# Side-chain swaps in a nanobody against a murein endopeptidase

The starting design was a 120-residue nanobody with no well-defined position on its target, a penicillin-insensitive murein endopeptidase from Pseudoduganella. All structures and binding effects here were computed, and none was measured.

Target sequence: MEPLSQLQPHDSRSYFMLPQAPEEAGYYVHGTPPNGGGQYAHPAMMTMILFVEREWANIDHRKFGVGNISLANGPEYKKHESHKNGLQVDIRPIRKDGRREAVYWYQADDYDQVATGKLIALFHAYPGVHRILFNDKHASPFVTPFKDHDHHFHVELTV

Starting nanobody: EVQLAESGGGLVEPGGSLRLSCAASGRTSSDSFMGWGRQAPGKQRELVATIFGAGILAYVDSVKGRFTISRDNAKNTVYLQMNSLKPEDTAVYYCNADPDPPGKPDELSWGQGTQVTVSS

Backbone model:
């Protein structure tokens, strides 16, 4: 049996990479680096994403896009910067056509405001979600507008 | 199509309680997104509380600890228990539900509304 380290890159925090677009998942992945290099998650963040995607798959057949969480060994290159520890994630809004691409909330012909609002409510309902940043104030009462949050919403989890 | 009928609104003193009911007719699933919104005079309608999946609940901060959403799937009915009511809770309360089938670009289905007035 091969060592487990040959199956995934090492992470000094013992974090796991978000599973990369399993066929029946309610999410798809995007982000930089490719192949999940920016998607190492604190255990609580992993649990939240996987919980939400299972509930979302029962609500809507369109997948939501999961972007960056943290790099492998993320805190190691930012000594004394403990503000990011794999507890923040970027999520793309839902498109009307279901394409796995970014959309801005002001692209009314492409952006699905109602579906995005449902998805935001799922994240907000998860215990420990501290805040959600997104600039479409009409999509949800659970968001706080913040500069440059027009094509993704940002979910912060506390433990 | 789903049709929604709200009831239980009324006039109540501050600190009082009301229980709103919303009967849904037509097809819904136990996993459907259902909830309550409200519209105060001169303001836009806002979602207040939602229930979906196996009892996933979400509330706006201004009502947490005071309002409780629940659902009776056998009766296809969603409830909003409102306790410790404040004058700022005065609004028309609307029930909403996810249209069937899921996954289409759509808007939530909304009921006709029931007035809640909290006044001394």
């Amino acid at each position: 049996m091969e060592p487990l380290s040959q199956l995934q890159p090492h992470d000094s925090r013992s974090y796991f990479m978000l599973p990369q677009a399993p066929e029946e998942a309610g999410y798809y992945v995007h982000g930089t680096p490719p192949n999940g290099g920016g998607q190492y998650a604190h255990p609580a963040m992993m649990t939240m994403i996987l919980f939400v995607e299972r509930e979302w798959a029962n609500i809507d057949h369109r997948k939501f896009g999961v972007g960056n969480i943290s790099l492998a060994n993320g805190p190691e290159y930012k000594k004394h910067e403990s503000h990011k520890n794999g507890l923040q994630v970027d999520i793309r809004p839902i498109r009307k056509d279901g394409r796995r691409e970014a959309v801005y909330w002001y692209q009314a012909d492409d952006y699905d405001q109602v579906a995005t609002g449902k998805l935001i409510a799922l994240f907000h309902a998860y215990p420990g979600v501290h805040r959600i940043l997104f600039n479409d104030k009409h999509a949800s009462p659970f968001v706080t507008p913040f500069k440059d949050h027009d094509h993704h919403f940002h979910v912060e989890l506390t433990v | 199509e789903v049709q929604l009928a709200e009831s239980g609104g009324g006039l109540v003193e501050p600190g009082g309680s009301l229980r709103l009911s919303c009967a849904a007719s037509g097809r819904t699933s136990s996993d459907s997104f259902m909830g309550w919104g409200r519209q105060a005079p001169g303001k836009q309608r806002e979602l207040v509380a939602t229930i979906f999946g196996a009892g996933i609940l979400a509330y706006v901060d201004s009502v947490k600890g005071r309002f409780t959403i629940s659902r009776d799937n056998a009766k296809n009915t969603v409830y909003l228990q409102m306790n410790s009511l404040k004058p700022e809770d005065t609004a028309v309360y609307y029930c909403n539900a996810d249209p069937d089938p899921p996954g289409k670009p759509d808007e939530l289905s909304w009921g006709q509304g029931t007035q809640v007035t909290v006044s001394s």

Numbering runs sequentially along each chain, without an antibody scheme. Every mutant was made from, and compared with, the best design so far, called the reference.

## P105W

Binder P105 lay in CDR3, with no assignable contacts in the unsettled starting complex. P105W yielded a binder predicted to grip the target less firmly than the reference. The mutant also lacked a reliable pose, so contacts could not explain the decline.

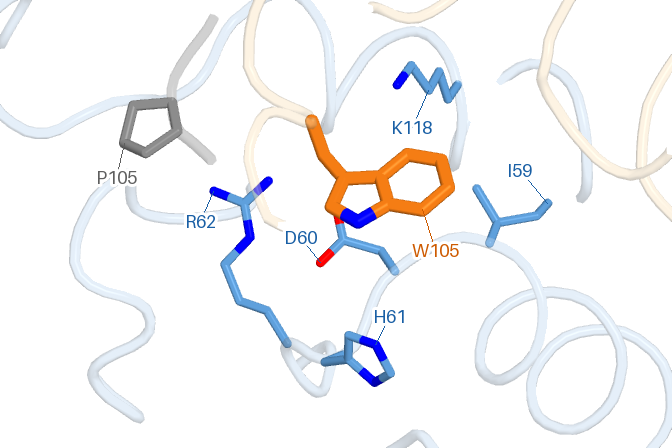
P105W near target I59, D60, H61, R62 and K118, with the old binder laid onto the new pose (old side chain gray, new orange, target residues blue). Throughout, dashed lines are the polar contacts of just the one model drawn; the description keeps to bonds found in a majority of the models.

## P102A and G103D

These CDR3 neighbors likewise had no known partners. With both swaps present, predicted binding was diminished, and the pose remained uncertain. Replacing proline and glycine changes the shapes a loop can adopt, but no contacts linked that to the result.

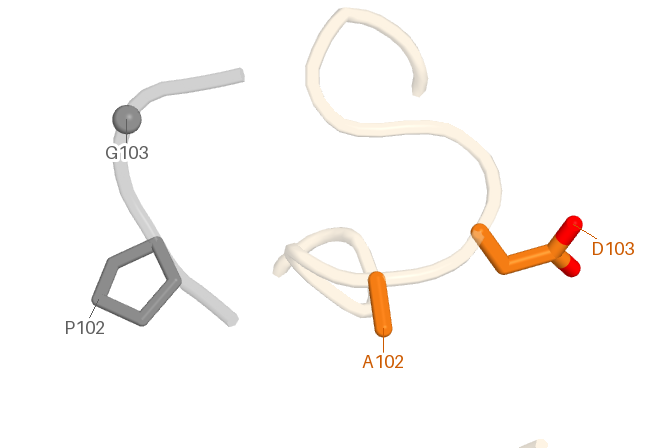
P102A and G103D, with the old binder laid onto the new pose and no target residue close enough to draw.

## K104E and L108G

Neither CDR3 residue had a defined contact to lose. Computed binding by this mutant trailed that of the reference. It reversed a charge and removed a hydrophobic side chain, but without a dependable pose neither swap could be singled out.

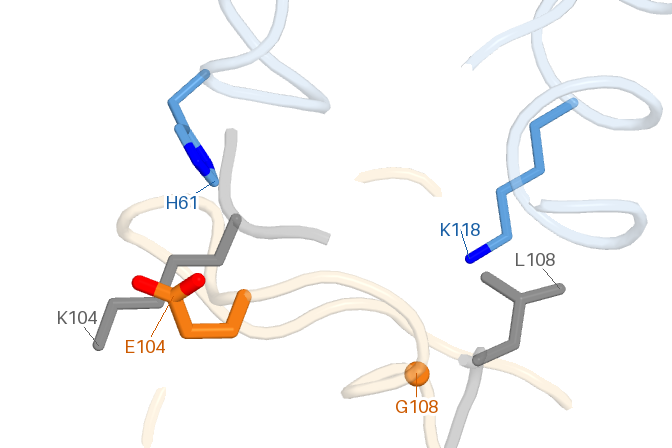
K104E and L108G near target H61 and K118, with the old binder laid onto the new pose.

## G103Q and K104Q

Two CDR3 residues, still without assigned partners, became glutamine. The pair was predicted to be detrimental to binding. Again no clear pose emerged to suggest why, and the starting design remained the reference.

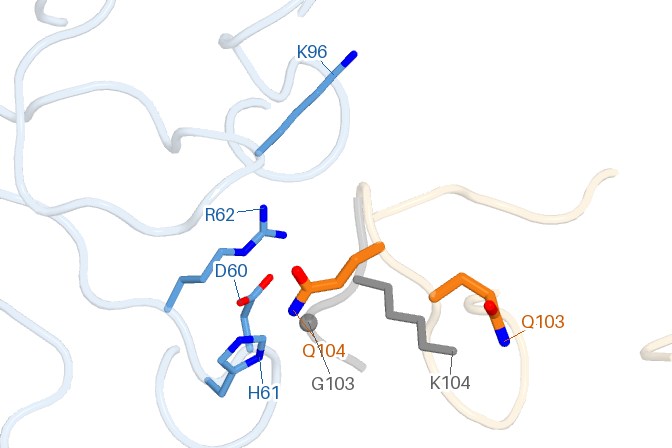
G103Q and K104Q beside target D60, H61, R62 and K96.

## A58N and D106S

Binder A58 sat in CDR2 and D106 in CDR3, neither with established contacts. Together the swaps produced tighter predicted binding, and this mutant became the reference.

A defined pose now appeared. Binder N58 hydrogen-bonded to target H124 and the backbone of A121 and A125, packing against all three and F142. Binder S106 rested on target V114 and A115 and made a backbone hydrogen bond to D112. An amide can reach backbone groups left accessible by small alanines, while losing aspartate may have eased repulsion from D112. Either swap, or both, could have mattered.

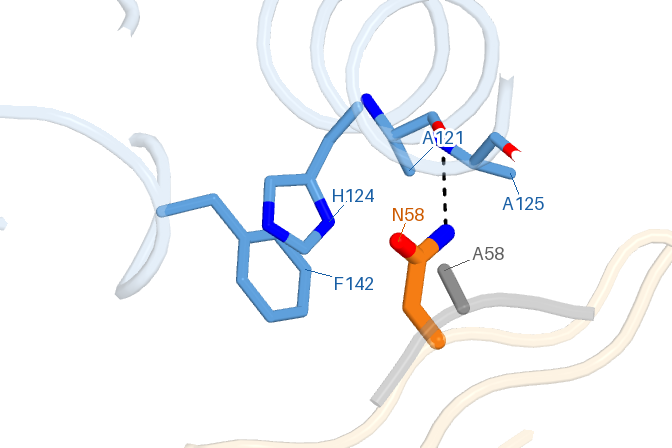
A58N with target A121, H124, A125 and F142.

## F52Y and P105D

In CDR2, binder F52 packed against target I59, A121 and L122, while binder P105 leaned on target K96. The predicted effect of replacing both was strongly unfavorable, and the pose became uncertain. A hydroxyl may have been awkward in that nonpolar patch, or CDR3 may have needed its rigid proline.

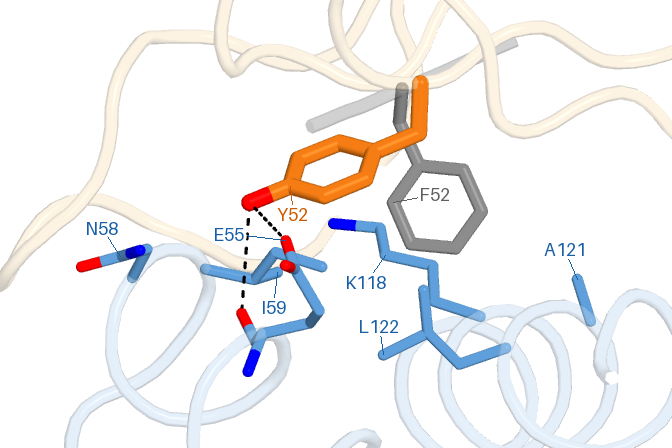
F52Y with target E55, N58, I59, K118, A121 and L122.

## G53Y and N58S

In CDR2, binder G53 grazed target E55, and binder N58 held its hydrogen bonds to target A121, H124 and A125. The swaps yielded a binder expected to grip far less firmly, with no reliable pose. Serine may have been too short to keep those bonds, and tyrosine too bulky for glycine's place.

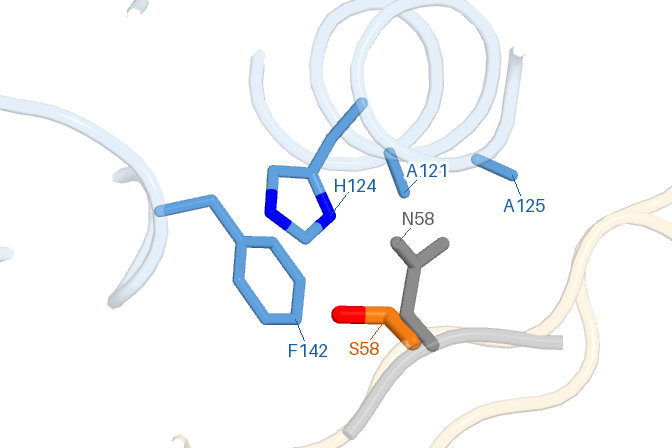
N58S near target A121, H124, A125 and F142, with the mutant laid onto the earlier design's pose.

## D31N and D100N

Neither binder D31 in CDR1 nor D100 in CDR3 touched the target consistently. With both converted to amides, predicted binding was greatly enhanced, and both swaps were carried forward.

Binder N31 only brushed target N58 and I59, and N100 had no steady partner. Elsewhere, binder L47 gained packing on target F142, F52 reached target K118, and G103 made a backbone hydrogen bond to target D60. Binder N58 stopped packing on target H124. Shedding two negative charges may have eased the approach to a surface bearing E55, D60 and D112, or helped the loops settle. Their separate contributions were unknown.

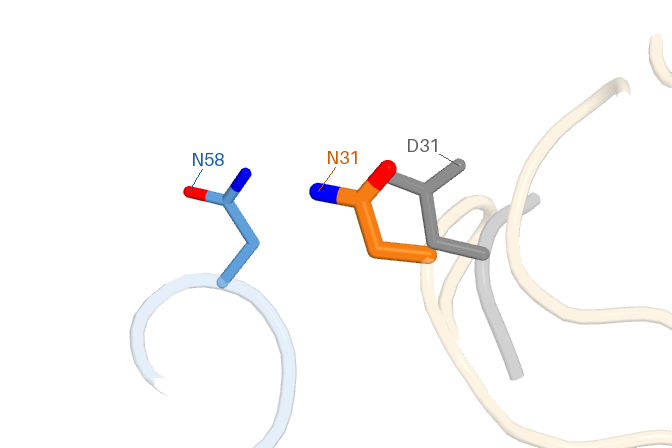
D31N beside target N58.

## N31G and P105E

Binder N31 lightly touched target N58 and I59, and binder P105 packed on target K96. Modelled binding by this mutant fell far behind the reference.

G31 had no steady contact, while E105 kept the packing and added a salt bridge to K96. However, binder P102 lost its packing on target D60 and H61, and G103 lost its hydrogen bond to D60. Removing proline may have loosened CDR3, though N31G could also have contributed. A new salt bridge did not guarantee a better interface.

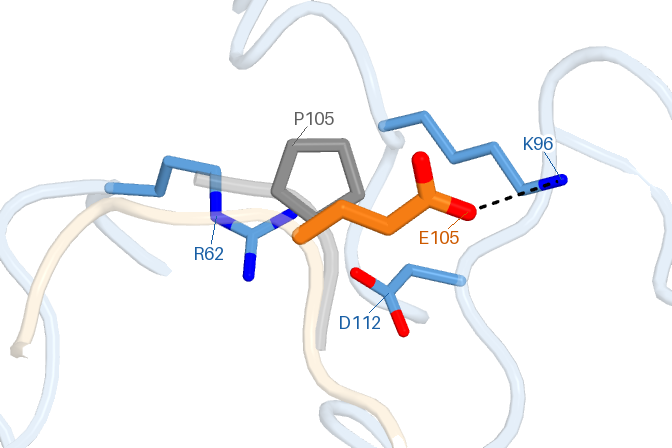
P105E with target R62, K96 and D112.

## F52D and L108W

Binder F52 covered target I59, K118, A121 and L122, and binder L108 in CDR3 touched target V114. Applied together, the swaps were predicted to be roughly neutral, so the reference stayed.

D52 gave up the aromatic packing and put a negative charge near target E55, and binder S106 lost a hydrogen bond to target K118. Meanwhile W108 packed on both V114 and K118, and binder F33 gained contact with target I59, A121 and L122. These gains plausibly offset the losses, with F33 covering much of the vacated patch.

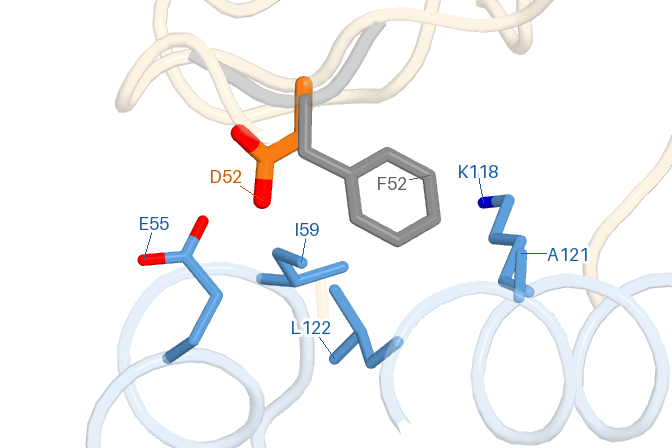
F52D with target E55, I59, K118, A121 and L122.

## I56R and P102T

Binder I56 in CDR2 packed on target F51, E55 and L122, and binder P102 lay against target I59, D60 and H61. The swaps produced much looser computed binding.

R56 formed a salt bridge with E55 and packed on target F51 and A125, but left L122. T102 barely reached the proline's partners, and binder L47 lost target F142. The charge pair apparently could not repay the lost packing, although the cost could not be divided between the swaps.

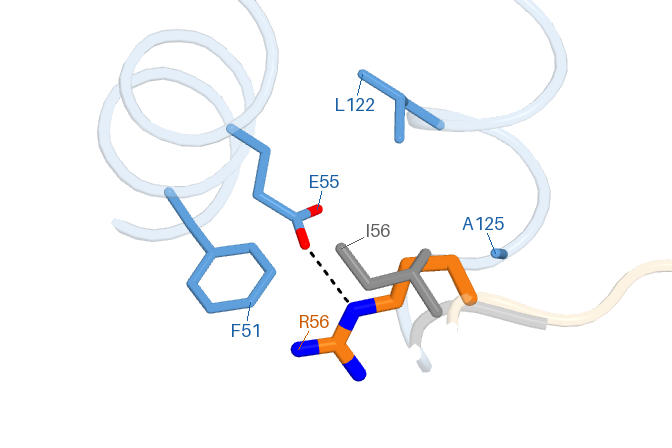
I56R with target F51, E55, L122 and A125.

## P105L and S106Y

Binder P105 rested on target K96. Binder S106 hydrogen-bonded to target R62 and K118, bonded to D112 through its backbone, and packed on V114 and A115. The modelled effect on binding was strongly unfavorable.

L105 still touched K96, but Y106 merely skimmed V114. Binder P102 lost its packing on target D60, and the backbone bonds from binder G103 and K104 to target D60 and R62 vanished. The larger side chains probably displaced this stretch of CDR3.

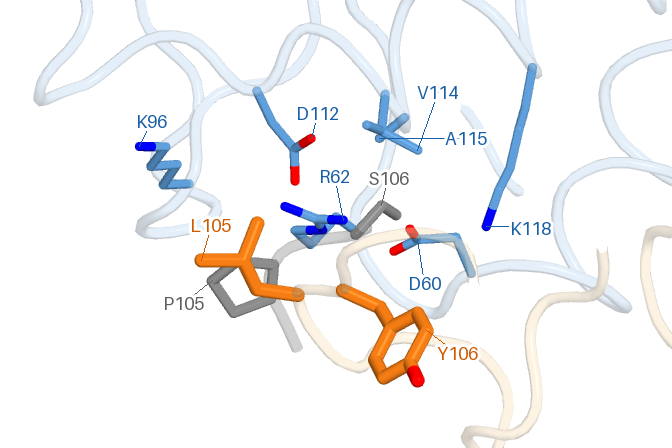
P105L and S106Y with target D60, R62, K96, D112, V114, A115 and K118.

## L57I

Binder L57 in CDR2 made only glancing contact with target A125. L57I yielded a binder predicted to grip more firmly, and it became the reference.

I57 touched A125 just as lightly, so its own contacts did not explain the gain. Binder N31, however, acquired a hydrogen bond to the backbone of target N58. Isoleucine branches closer to the backbone than leucine and may have subtly adjusted the neighboring loops.

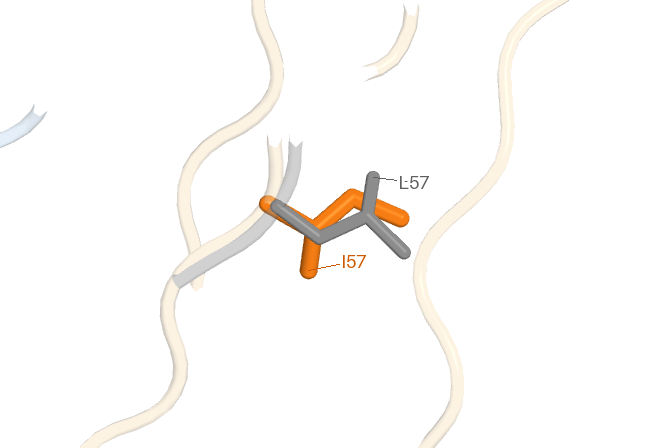
L57I, with no target residue close enough to draw.

## S106Y

Binder S106 still bonded to target R62, D112 and K118 and packed on V114 and A115. With tyrosine as the only swap, predicted binding was sharply diminished.

Y106 packed against target D112, A115 and K118 but made none of the serine's hydrogen bonds, and binder K104 lost its backbone bond to target R62. Tyrosine was thus costly even without P105L, probably because this site required a hydroxyl close to the backbone and had little room for a ring.

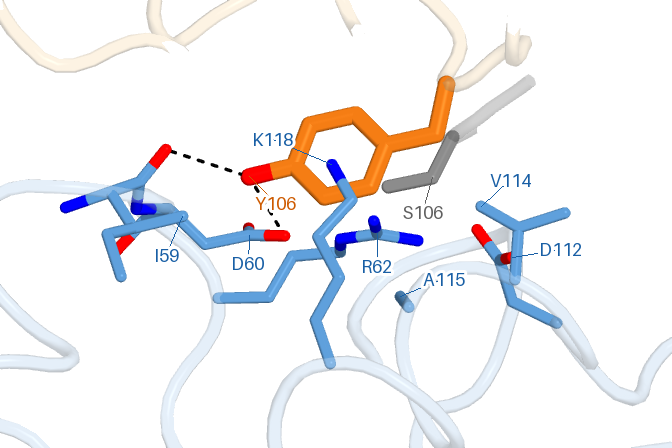
S106Y with target I59, D60, R62, D112, V114, A115 and K118.

## F33W and S106R

Binder F33 in CDR1 packed on target K118, which was also a hydrogen-bond partner of binder S106. Computed binding by this mutant trailed the reference by a wide margin, and no dependable pose remained. Arginine would bring bulk and positive charge beside target R62 and K118, consistent with a preference for a small residue at 106. The larger ring at 33 may have added crowding.

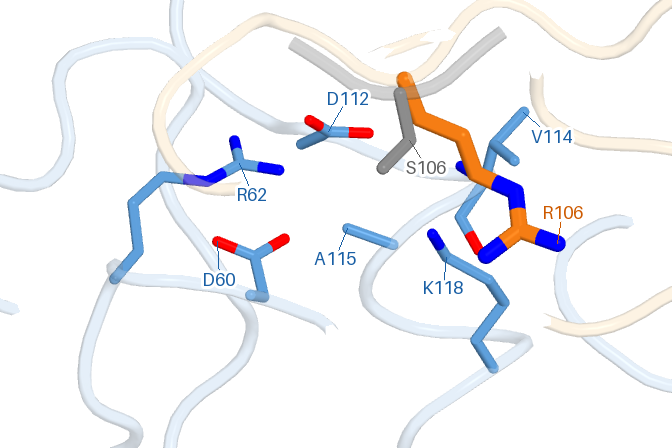
S106R near target D60, R62, D112, V114, A115 and K118, with the mutant laid onto the earlier design's pose.

## F52D

Binder F52 still packed on target I59, K118, A121 and L122. Applied alone, F52D was predicted to be highly detrimental to binding.

The nanobody adopted a different pose, with D52 packing against and hydrogen-bonding to target H138. Aspartate probably could not replace a ring on the hydrophobic patch. The earlier neutral result may therefore have depended on L108W, although that swap was never tested alone and the reference had since gained L57I.

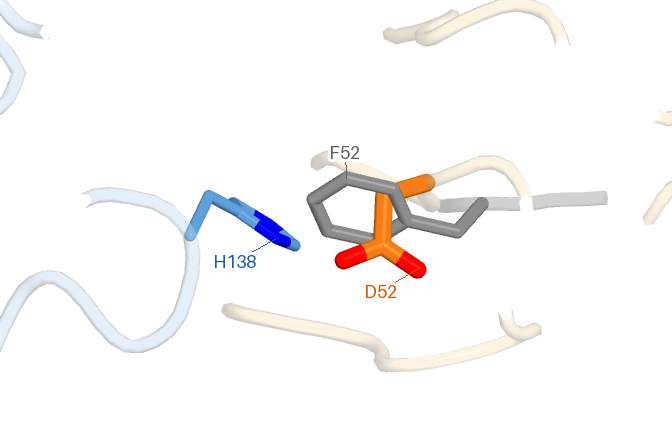
F52D beside target H138, with the old binder laid onto the new pose.

## What the target wants from a binder

The best design carried D31N, L57I, A58N, D100N and D106S. It had a confidently modelled interface and far better predicted binding than the start.

Final nanobody: EVQLAESGGGLVEPGGSLRLSCAASGRTSSNSFMGWGRQAPGKQRELVATIFGAGIINYVDSVKGRFTISRDNAKNTVYLQMNSLKPEDTAVYYCNADPNPPGKPSELSWGQGTQVTVSS

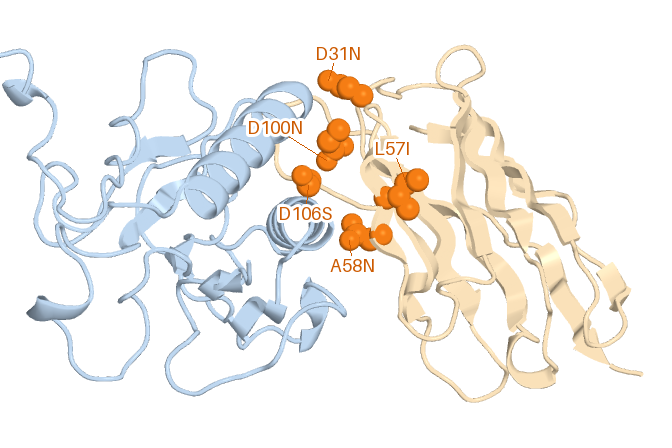
The whole final complex, with the target pale blue, the binder pale orange and side chains that differ from the start as orange spheres.

The predictions favored hydrophobic cover for the target's helices: phenylalanine at binder 52 over target I59, K118, A121 and L122, and isoleucine at 56 against target F51 and L122. Beside these, they favored isoleucine at 57 and asparagine at 58, whose amide reached target H124 and the backbone of A121 and A125. Framework L47 and V60 added packing on target P141, with L47 also touching F142.

In CDR3, they favored a small, neutral hydrogen-bonding residue at 106, with serine fitting among target R62, D112 and K118. The retained P102–G103–K104–P105 stretch followed target D60, H61, R62 and K96, while binder D98 formed a salt bridge with target K118. Asparagines were preferred to aspartates at binder 31 and 100, at least as a pair.

The predictions argued against bulk at 106, an uncompensated charge at 52, and trading proline or hydrophobic packing for a salt bridge, though that last lesson rested on paired swaps.